# Editing a nanobody against an extradiol dioxygenase LigA domain protein

The target is an extradiol ring-cleavage dioxygenase LigAB LigA subunit domain-containing protein from a Hyphomicrobiales bacterium.

Target sequence: MSAYQINKLCHRVYHDIPFREAVKADPANAVKDWPLTDEQRKALLEGDVKRLYEWGTHPFLLAHFTRWGLFGLTPALYAERIKDAKDPVV

Starting nanobody, numbered sequentially like the target: EVQLVESGGGLVQAGGSLRLSCAASGRTFTRIYAGWFRQAPGKERTFVARIYGASDDTYYADSVKGRFTISRDNAKNTVYLQMNSLKPEDTAIYYCAALVSLSDDYLFFYWGQGTQVTVSS

Computed backbone of the complex, before any changes:
């Protein structure tokens, strides 16, 4: 449940170029109206991919953040942050 | 408790250069990202450039690409905007802004008071 809105946001980033550009420029403003909890919004804006993954965000969608440089992520930062992530509990 | 103070604005001829500075002070914080916005008379505040605190990732508005460079000096808690090849359309109040973390569950967005840049033809 907690990852549902994050997965929808990631899917929109993948398909909606104007939205993706807004996230690149000013991510806090771009996501301010998404129905996220304060904890989810913080993790997203910090690029905390470990927490996002552990909540159940699809890793395929998260990996695209480095493709477009979203939320401050580079390939090196992504690899560093995800390396100890645990699979979500079912 | 975090203050952002801009400096380096002024009057300059078209084609000239200016370097804006944004010094942060107050309580200890982690900067997630910082940036520059500008507001021309009678218009809305618009994005200029931003830089992340944990990476060197930068992003620019199309209107300033190739002319402006954002950078940071973490030791001085300062973010810079080098503005080259200035045009009259760059005339605006320039605002520094930053998204910062003060604690585990709180992010705050701070604005500076602005510095005027005027580019005469």
């Amino acid at each position: 449940m907690s990852a549902y809105q994050i997965n929808k946001l990631c899917h929109r980033v993948y398909h909606d170029i104007p939205f993706r550009e807004a996230v690149k420029a000013d991510p806090a403003n771009a996501v301010k109206d998404w129905p996220l909890t304060d904890e989810q919004r913080k993790a997203l804006l910090e690029g905390d991919v470990k927490r996002l993954y552990e909540w159940g965000t699809h890793p395929f969608l998260l990996a695209h953040f480095t493709r477009w440089g979203l939320f401050g992520l580079t390939p090196a930062l992504y690899a560093e942050r995800i390396k100890d992530a645990k699979d979500p509990v079912v | 408790e975090v203050q952002l103070v801009e400096s380096g604005g002024g009057l300059v001829q078209a084609g000239g250069s200016l370097r804006l500075s944004c010094a942060a002070s107050g309580r200890t914080f982690t900067r997630i990202y910082a940036g520059w916005f500008r507001q021309a008379p009678g218009k809305e505040r618009t994005f200029v450039a931003r830089i992340y605190g944990a990476s060197d990732d930068t992003y620019y508005a199309d209107s300033v690409k190739g002319r402006f460079t954002i950078s940071r000096d973490n030791a001085k808690n300062t973010v810079y905007l080098q503005m080259n090849s200035l045009k009259p359309e760059d005339t605006a109040i320039y605002y520094c802004a930053a998204l910062v973390s003060l604690s585990d569950d709180y992010l705050f967005f701070y604005w500076g008071q602005g510095t005027q840049v005027t580019v005469s033809s």

All structures and binding outcomes here are computed predictions, not experimental measurements.

## Step 1: Ile32 to Lys, Tyr106 to Val, Leu107 to Asp

With these edits, the nanobody ranks far worse than the starting design and cannot be placed reliably on the target. Originally, Ile32 in CDR1 rests against the target's Glu46. In CDR3, Tyr106 grazes the target's Lys42, and Leu107 lies against Lys42, Leu45 and Glu46. Aspartate might seem a good partner for lysine, but it would also remove a hydrophobic contact and put negative charge near Glu46. The starting design remains the current lead.

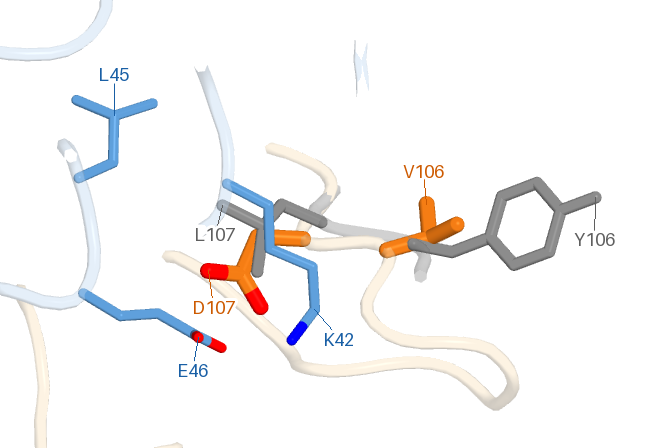
Leu107 to Asp and Tyr106 to Val near the target's Lys42, Leu45 and Glu46, with old side chains gray, new ones orange and target residues blue. Only one of the repeated predictions is pictured each time, with dashes for its possible hydrogen bonds; the text follows the consensus of the predictions, so the two can differ.

## Step 2: Ser101 to Arg, Asp105 to Gly

The calculation strongly disfavors this CDR3 pair and finds no dependable binding arrangement. In the current lead, Ser101 skims the target's Lys42 and Glu46, while Asp105 just reaches Lys42. Glycine removes a negative charge near that lysine and may loosen the loop, but its effect cannot be separated from the arginine's.

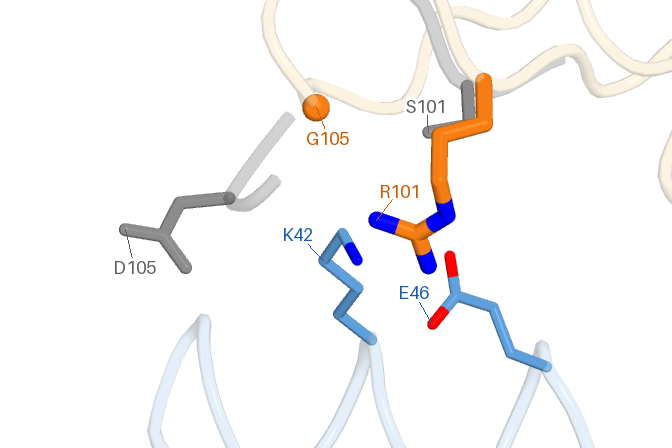
Ser101 to Arg and Asp105 to Gly beside the target's Lys42 and Glu46.

## Step 3: Tyr33 to Trp, Ser103 to Arg

These edits are predicted to impair binding severely, leaving the complex uncertain. Tyr33 in CDR1 hydrogen-bonds to the target's Asp26 and the backbone of Ala28, and leans on Pro27. Ser103 in CDR3 makes no consistent contact. Tryptophan is bulkier than tyrosine and lacks its hydroxyl, so it plausibly fails to reproduce those bonds.

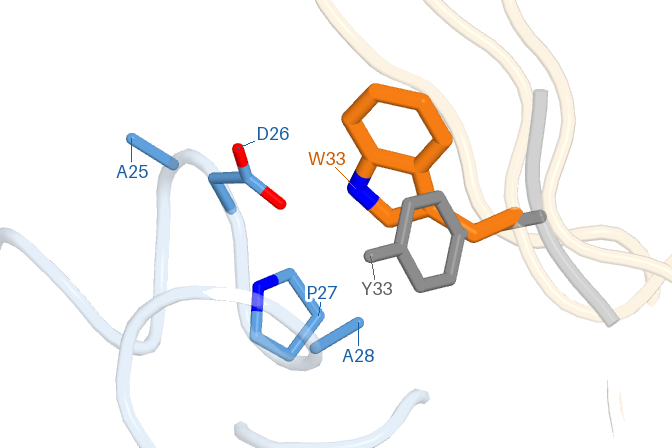
Tyr33 to Trp beside the target's Ala25, Asp26, Pro27 and Ala28.

## Step 4: Tyr52 to Thr, Leu107 to Val, Phe109 to Tyr

This variant ranks far worse, with no trustworthy placement. Tyr52 in CDR2 normally covers the target's Phe71 and Gly72, and Phe109 in CDR3 meets the target's Ala28. Threonine offers much less surface than a ring, and valine may be too short to span Leu107's site across the target's Lys42, Leu45 and Glu46. Either loss could obscure the effect of the added hydroxyl at 109.

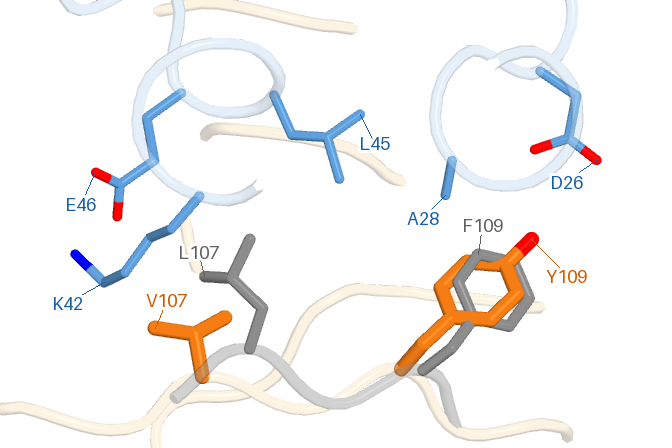
Leu107 to Val and Phe109 to Tyr with the target's Asp26, Ala28, Lys42, Leu45 and Glu46.

## Step 5: Tyr33 to Ile, Phe109 to Tyr

The pair ranks worse than the current lead. Ile33 keeps contact with the target's Pro27 but loses the hydrogen bonds to Asp26 and Ala28. Tyr109 gives up contact with Ala28 and forms its own hydrogen bond to Asp26.

Elsewhere, the binder's Tyr52 gains a hydrogen bond to the target's Phe71 backbone, and Tyr106 meets the target's Asp38. The binder's Arg50 loses contact with the target's Ala25, and Ser55 loses its bond to the Gly72 backbone. The new interactions apparently do not make up for what Tyr33 supplied, and the lead is unchanged.

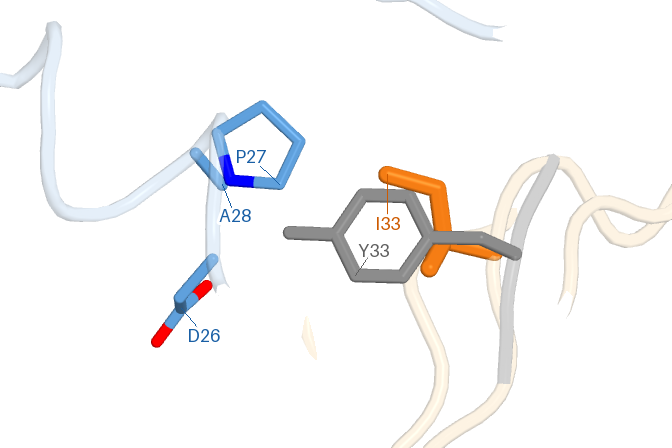
Tyr33 to Ile near the target's Asp26, Pro27 and Ala28.

## Step 6: Tyr59 to Arg, Leu107 to Ile

Predicted binding is greatly impaired, and the nanobody's position becomes unclear. Tyr59 in CDR2 hydrogen-bonds to the target's Glu21 while lying against Lys24 and Ala25. Arginine could pair with Glu21, but it would sacrifice the ring and bring positive charge toward Lys24. Isoleucine keeps position 107 hydrophobic, yet branches closer to the backbone and may fit differently.

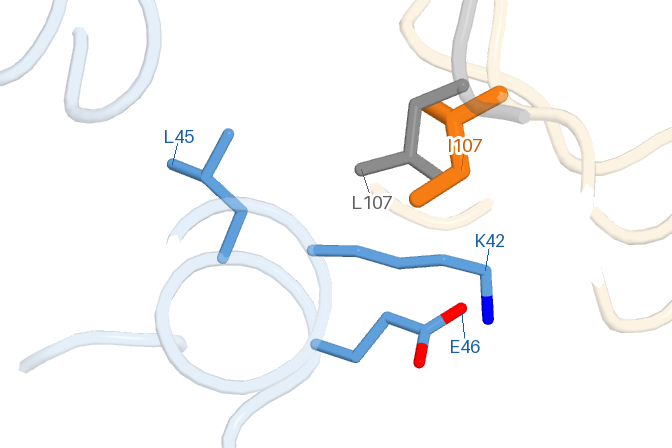
Leu107 to Ile beside the target's Lys42, Leu45 and Glu46.

## Step 7: Tyr59 to Phe, Ser103 to Pro

This combination is heavily disfavored by the calculation, which yields no convincing complex. Phenylalanine preserves the ring at 59 but lacks the hydroxyl needed to bond to the target's Glu21. Proline could also reshape CDR3, even though Ser103 has no regular partner, so the hydroxyl's importance is only suggested.

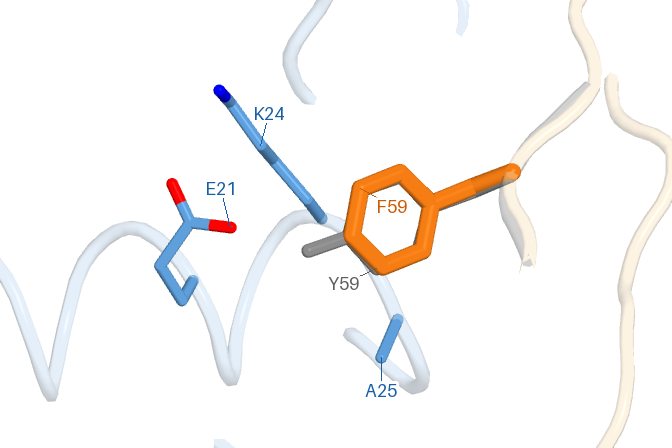
Tyr59 to Phe with the target's Glu21, Lys24 and Ala25.

## Step 8: Ile32 to His, Arg50 to Glu

The design ranks far worse, and its docking is unresolved. Arg50 in CDR2 hydrogen-bonds to the backbone of the target's Lys24 and touches Ala25. Glutamate reverses the charge and cannot donate a bond to a backbone carbonyl. Histidine, meanwhile, puts a polar ring where Ile32 met the target's Glu46. Either edit could be responsible.

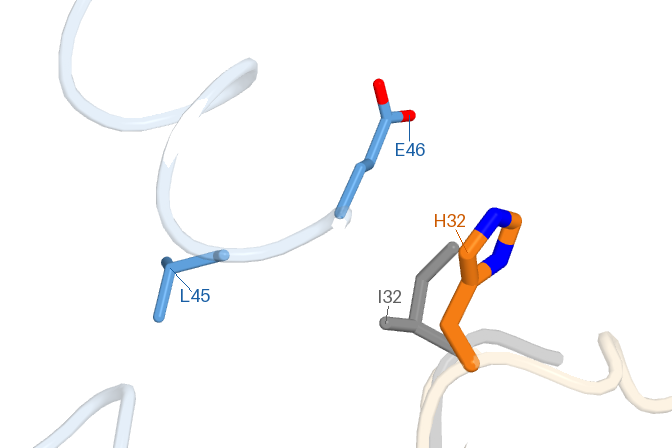
Ile32 to His near the target's Leu45 and Glu46.

## Step 9: Asp57 to Thr, Ser103 to Gln

Here too the edits are predicted to impair binding sharply, with no reliable model of the complex. Asp57 in CDR2 only brushes the target's Gly69, and Ser103 has no lasting contact. Such sparse interactions do not explain the result.

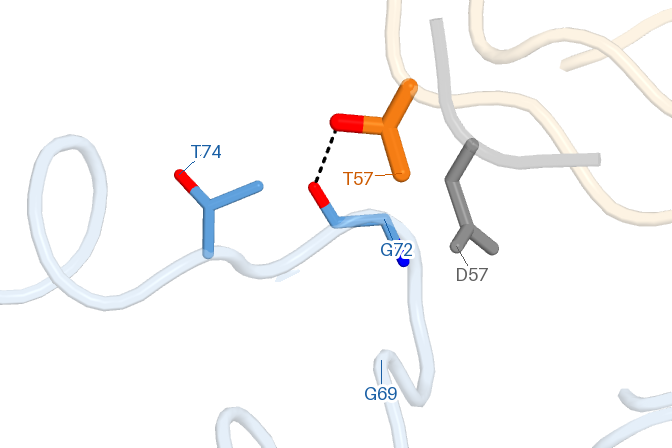
Asp57 to Thr near the target's Gly69, Gly72 and Thr74.

## Step 10: Asp57 to Glu, Asp104 to Ser

The variant ranks far worse and has no well-defined position. Glutamate keeps the charge at 57 while lengthening the side chain near the target's Gly69. Serine removes a CDR3 charge from the fringe of the target's Lys42. Both original contacts are marginal, leaving the cause unclear.

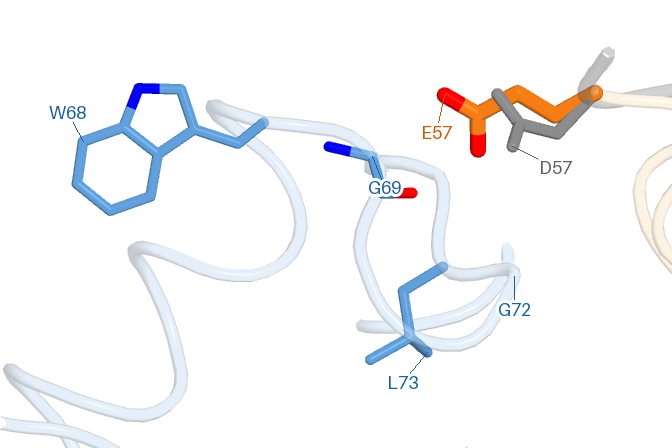
Asp57 to Glu near the target's Trp68, Gly69, Gly72 and Leu73.

## Step 11: Tyr33 to Trp, Tyr52 to Lys

The calculation strongly disfavors these edits and cannot settle on a complex. Tryptophan again removes the hydroxyl from Tyr33's site at the target's Asp26 and Ala28. Lysine substitutes a flexible, charged chain for the ring against the target's Phe71 and Gly72, probably a poor match for that uncharged surface. The starting design is still the current lead.

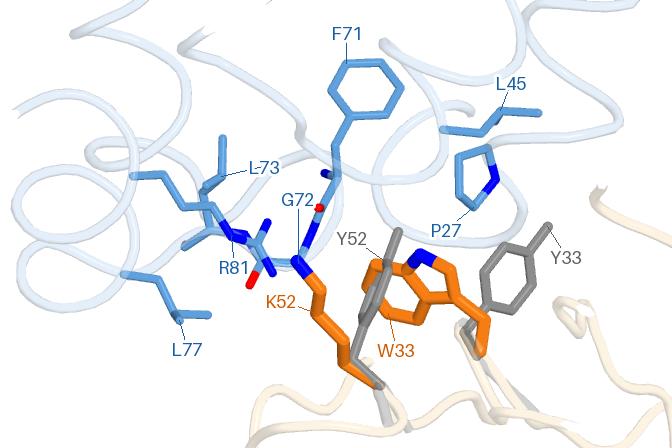
Tyr33 to Trp and Tyr52 to Lys, with target residues including Pro27, Phe71 and Gly72.

## Step 12: Tyr52 to Trp, Phe109 to Tyr

This pair ranks better and becomes the current lead. Trp52 retains the target's Phe71 and Gly72 and also reaches Pro27. Tyr109 keeps contact with the target's Ala28, while touching and hydrogen-bonding to Asp26. The binder's Tyr33 also settles against Asp26, although Ser55 loses its bond to the target's Gly72 backbone.

Both edits extend existing contacts, one through a broader ring and the other through a hydroxyl. Neither earns the credit alone, but the presence of Tyr109 here suggests that its companion edits drove the losses in steps 4 and 5.

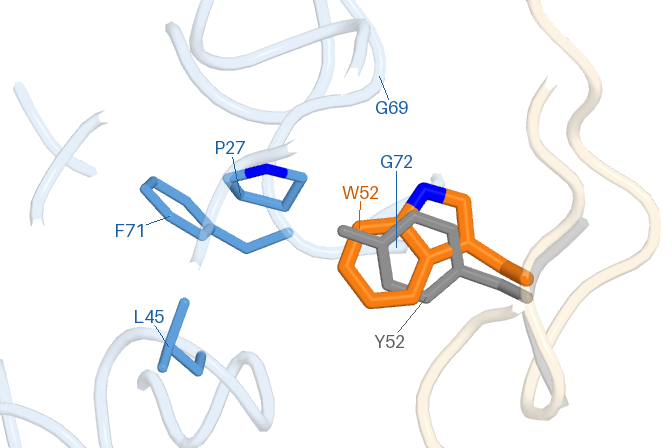
Tyr52 to Trp, with target residues including Pro27, Phe71 and Gly72.

## Step 13: Tyr33 to Phe, Ser103 to Phe, Tyr106 to Phe

Against the current lead, these edits rank far worse and are dropped. Phe33 touches the target's Pro27 and Ala28 but makes no hydrogen bonds and loses Asp26. Phe103 gives up serine's faint contact with the target's Lys42, while Phe106 still grazes Lys42 but no longer Asp38. The binder's Ser55 regains its bond to the target's Gly72.

The missing hydroxyl at 33 is the likeliest explanation. It fits the results with tryptophan and isoleucine, although each came with other edits.

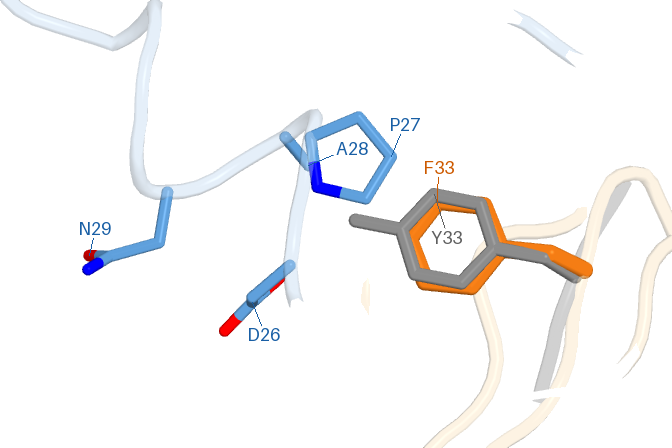
Tyr33 to Phe beside the target's Asp26, Pro27, Ala28 and Asn29.

## Step 14: Tyr59 to Asn, Tyr106 to Phe

The pair is predicted to impair binding greatly, and no credible arrangement emerges. Asparagine can form hydrogen bonds, but is probably too short to reach the target's Glu21 while covering Lys24 and Ala25. Together with the arginine and phenylalanine variants, this suggests that position 59 needs both ring and hydroxyl. Tyr106 only skims the target's Asp38 and Lys42, though its edit may contribute. The current lead stays.

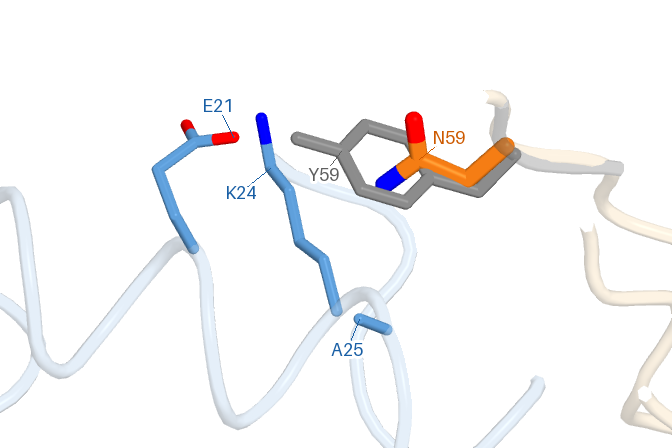
Tyr59 to Asn with the target's Glu21, Lys24 and Ala25.

## Step 15: Gly53 to Ala, Ser55 to Thr, Ser101 to Arg

The calculation favors this set, and all three edits join the current lead. Arg101 turns a glancing contact with the target's Glu46 into a salt bridge. The binder's Asp105 now lies against the target's Lys42 and forms a salt bridge there too. In CDR2, Ala53, like glycine, has no consistent partner, while Thr55 extends serine's light touch on the target's Gly72 to Thr74 and Leu77.

The complementary charges are a plausible source of the gain. Arg101 fared very differently in step 2, where Asp105 was removed, so the two may work together, although the surrounding design also differs.

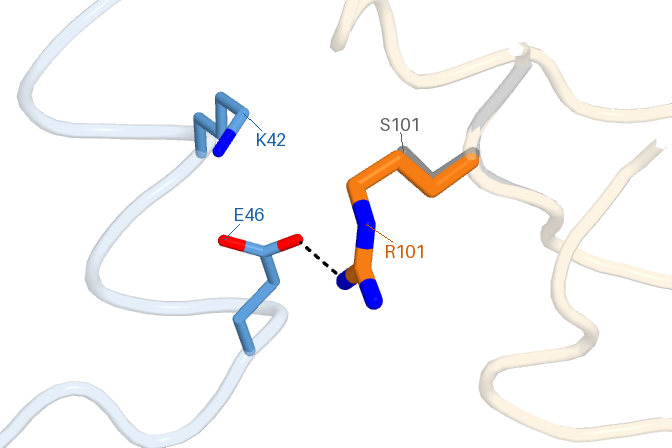
Ser101 to Arg beside the target's Lys42 and Glu46.

## Step 16: Arg31 to Ile, Asp56 to Gly

These edits are predicted to improve binding and are kept. Neither position 31 in CDR1 nor 56 in CDR2 contacts the target consistently, before or after, and the binder's Leu99 loses its contact with the target's Ala28. The contacts do not account for the gain, which might reflect altered loop conformations.

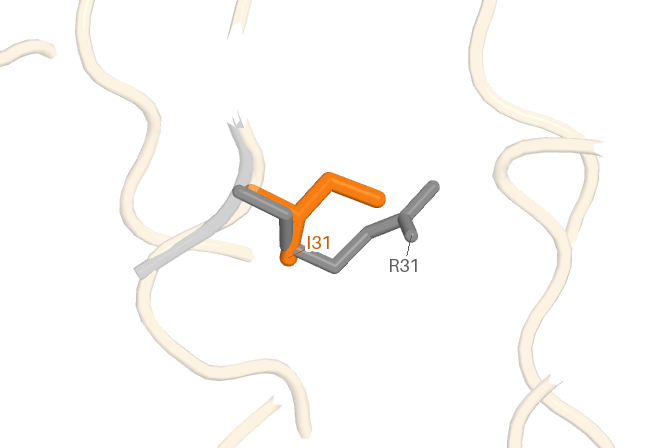
Arg31 to Ile, with no target residue close enough to be shown.

## The resulting design and what the target wants

The best design carries Arg31 to Ile, Tyr52 to Trp, Gly53 to Ala, Ser55 to Thr, Asp56 to Gly, Ser101 to Arg and Phe109 to Tyr. It ranks far better than the start, and its interface is predicted with confidence.

Final sequence: EVQLVESGGGLVQAGGSLRLSCAASGRTFTIIYAGWFRQAPGKERTFVARIWAATGDTYYADSVKGRFTISRDNAKNTVYLQMNSLKPEDTAIYYCAALVRLSDDYLFYYWGQGTQVTVSS

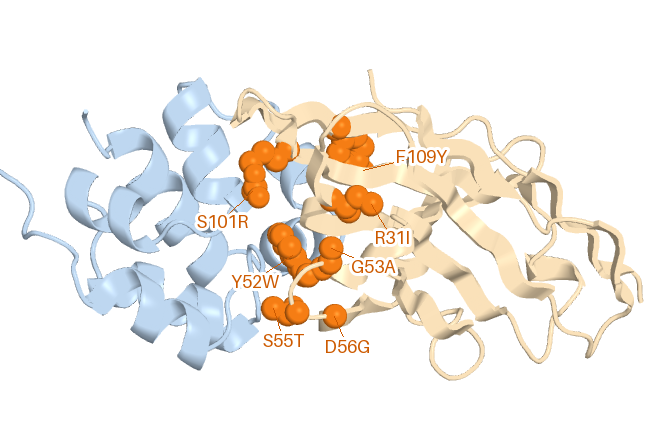
The final complex, with the target pale blue, the binder pale orange and side chains that differ from the start as orange spheres.

Around the target's Glu21 to Ala28, the predictions favor aromatic rings that also hydrogen-bond: Tyr33 and Tyr109 at Asp26, and Tyr59 at Glu21. The binder's Arg50 supplies a bond to the target's Lys24 backbone, and framework residues Phe37 and Phe47 rest against the target's Asp26 and Ala25, respectively. A broad ring, Trp52, suits the target's Pro27, Phe71 and Gly72.

At the target's Lys42, Leu45 and Glu46, the predictions favor hydrophobic contact from Leu99 and Leu107 alongside matched charges. Arg101 pairs with Glu46 and Asp105 with Lys42, even though Asp105 also lies near the like charge of Glu46.

The predictions disfavor designs that replace Tyr33, Tyr59 or Leu107, reverse the charge at 50, or give up the ring at 52. Because every edit came with others, these preferences are inferences, best supported where several different replacements agree.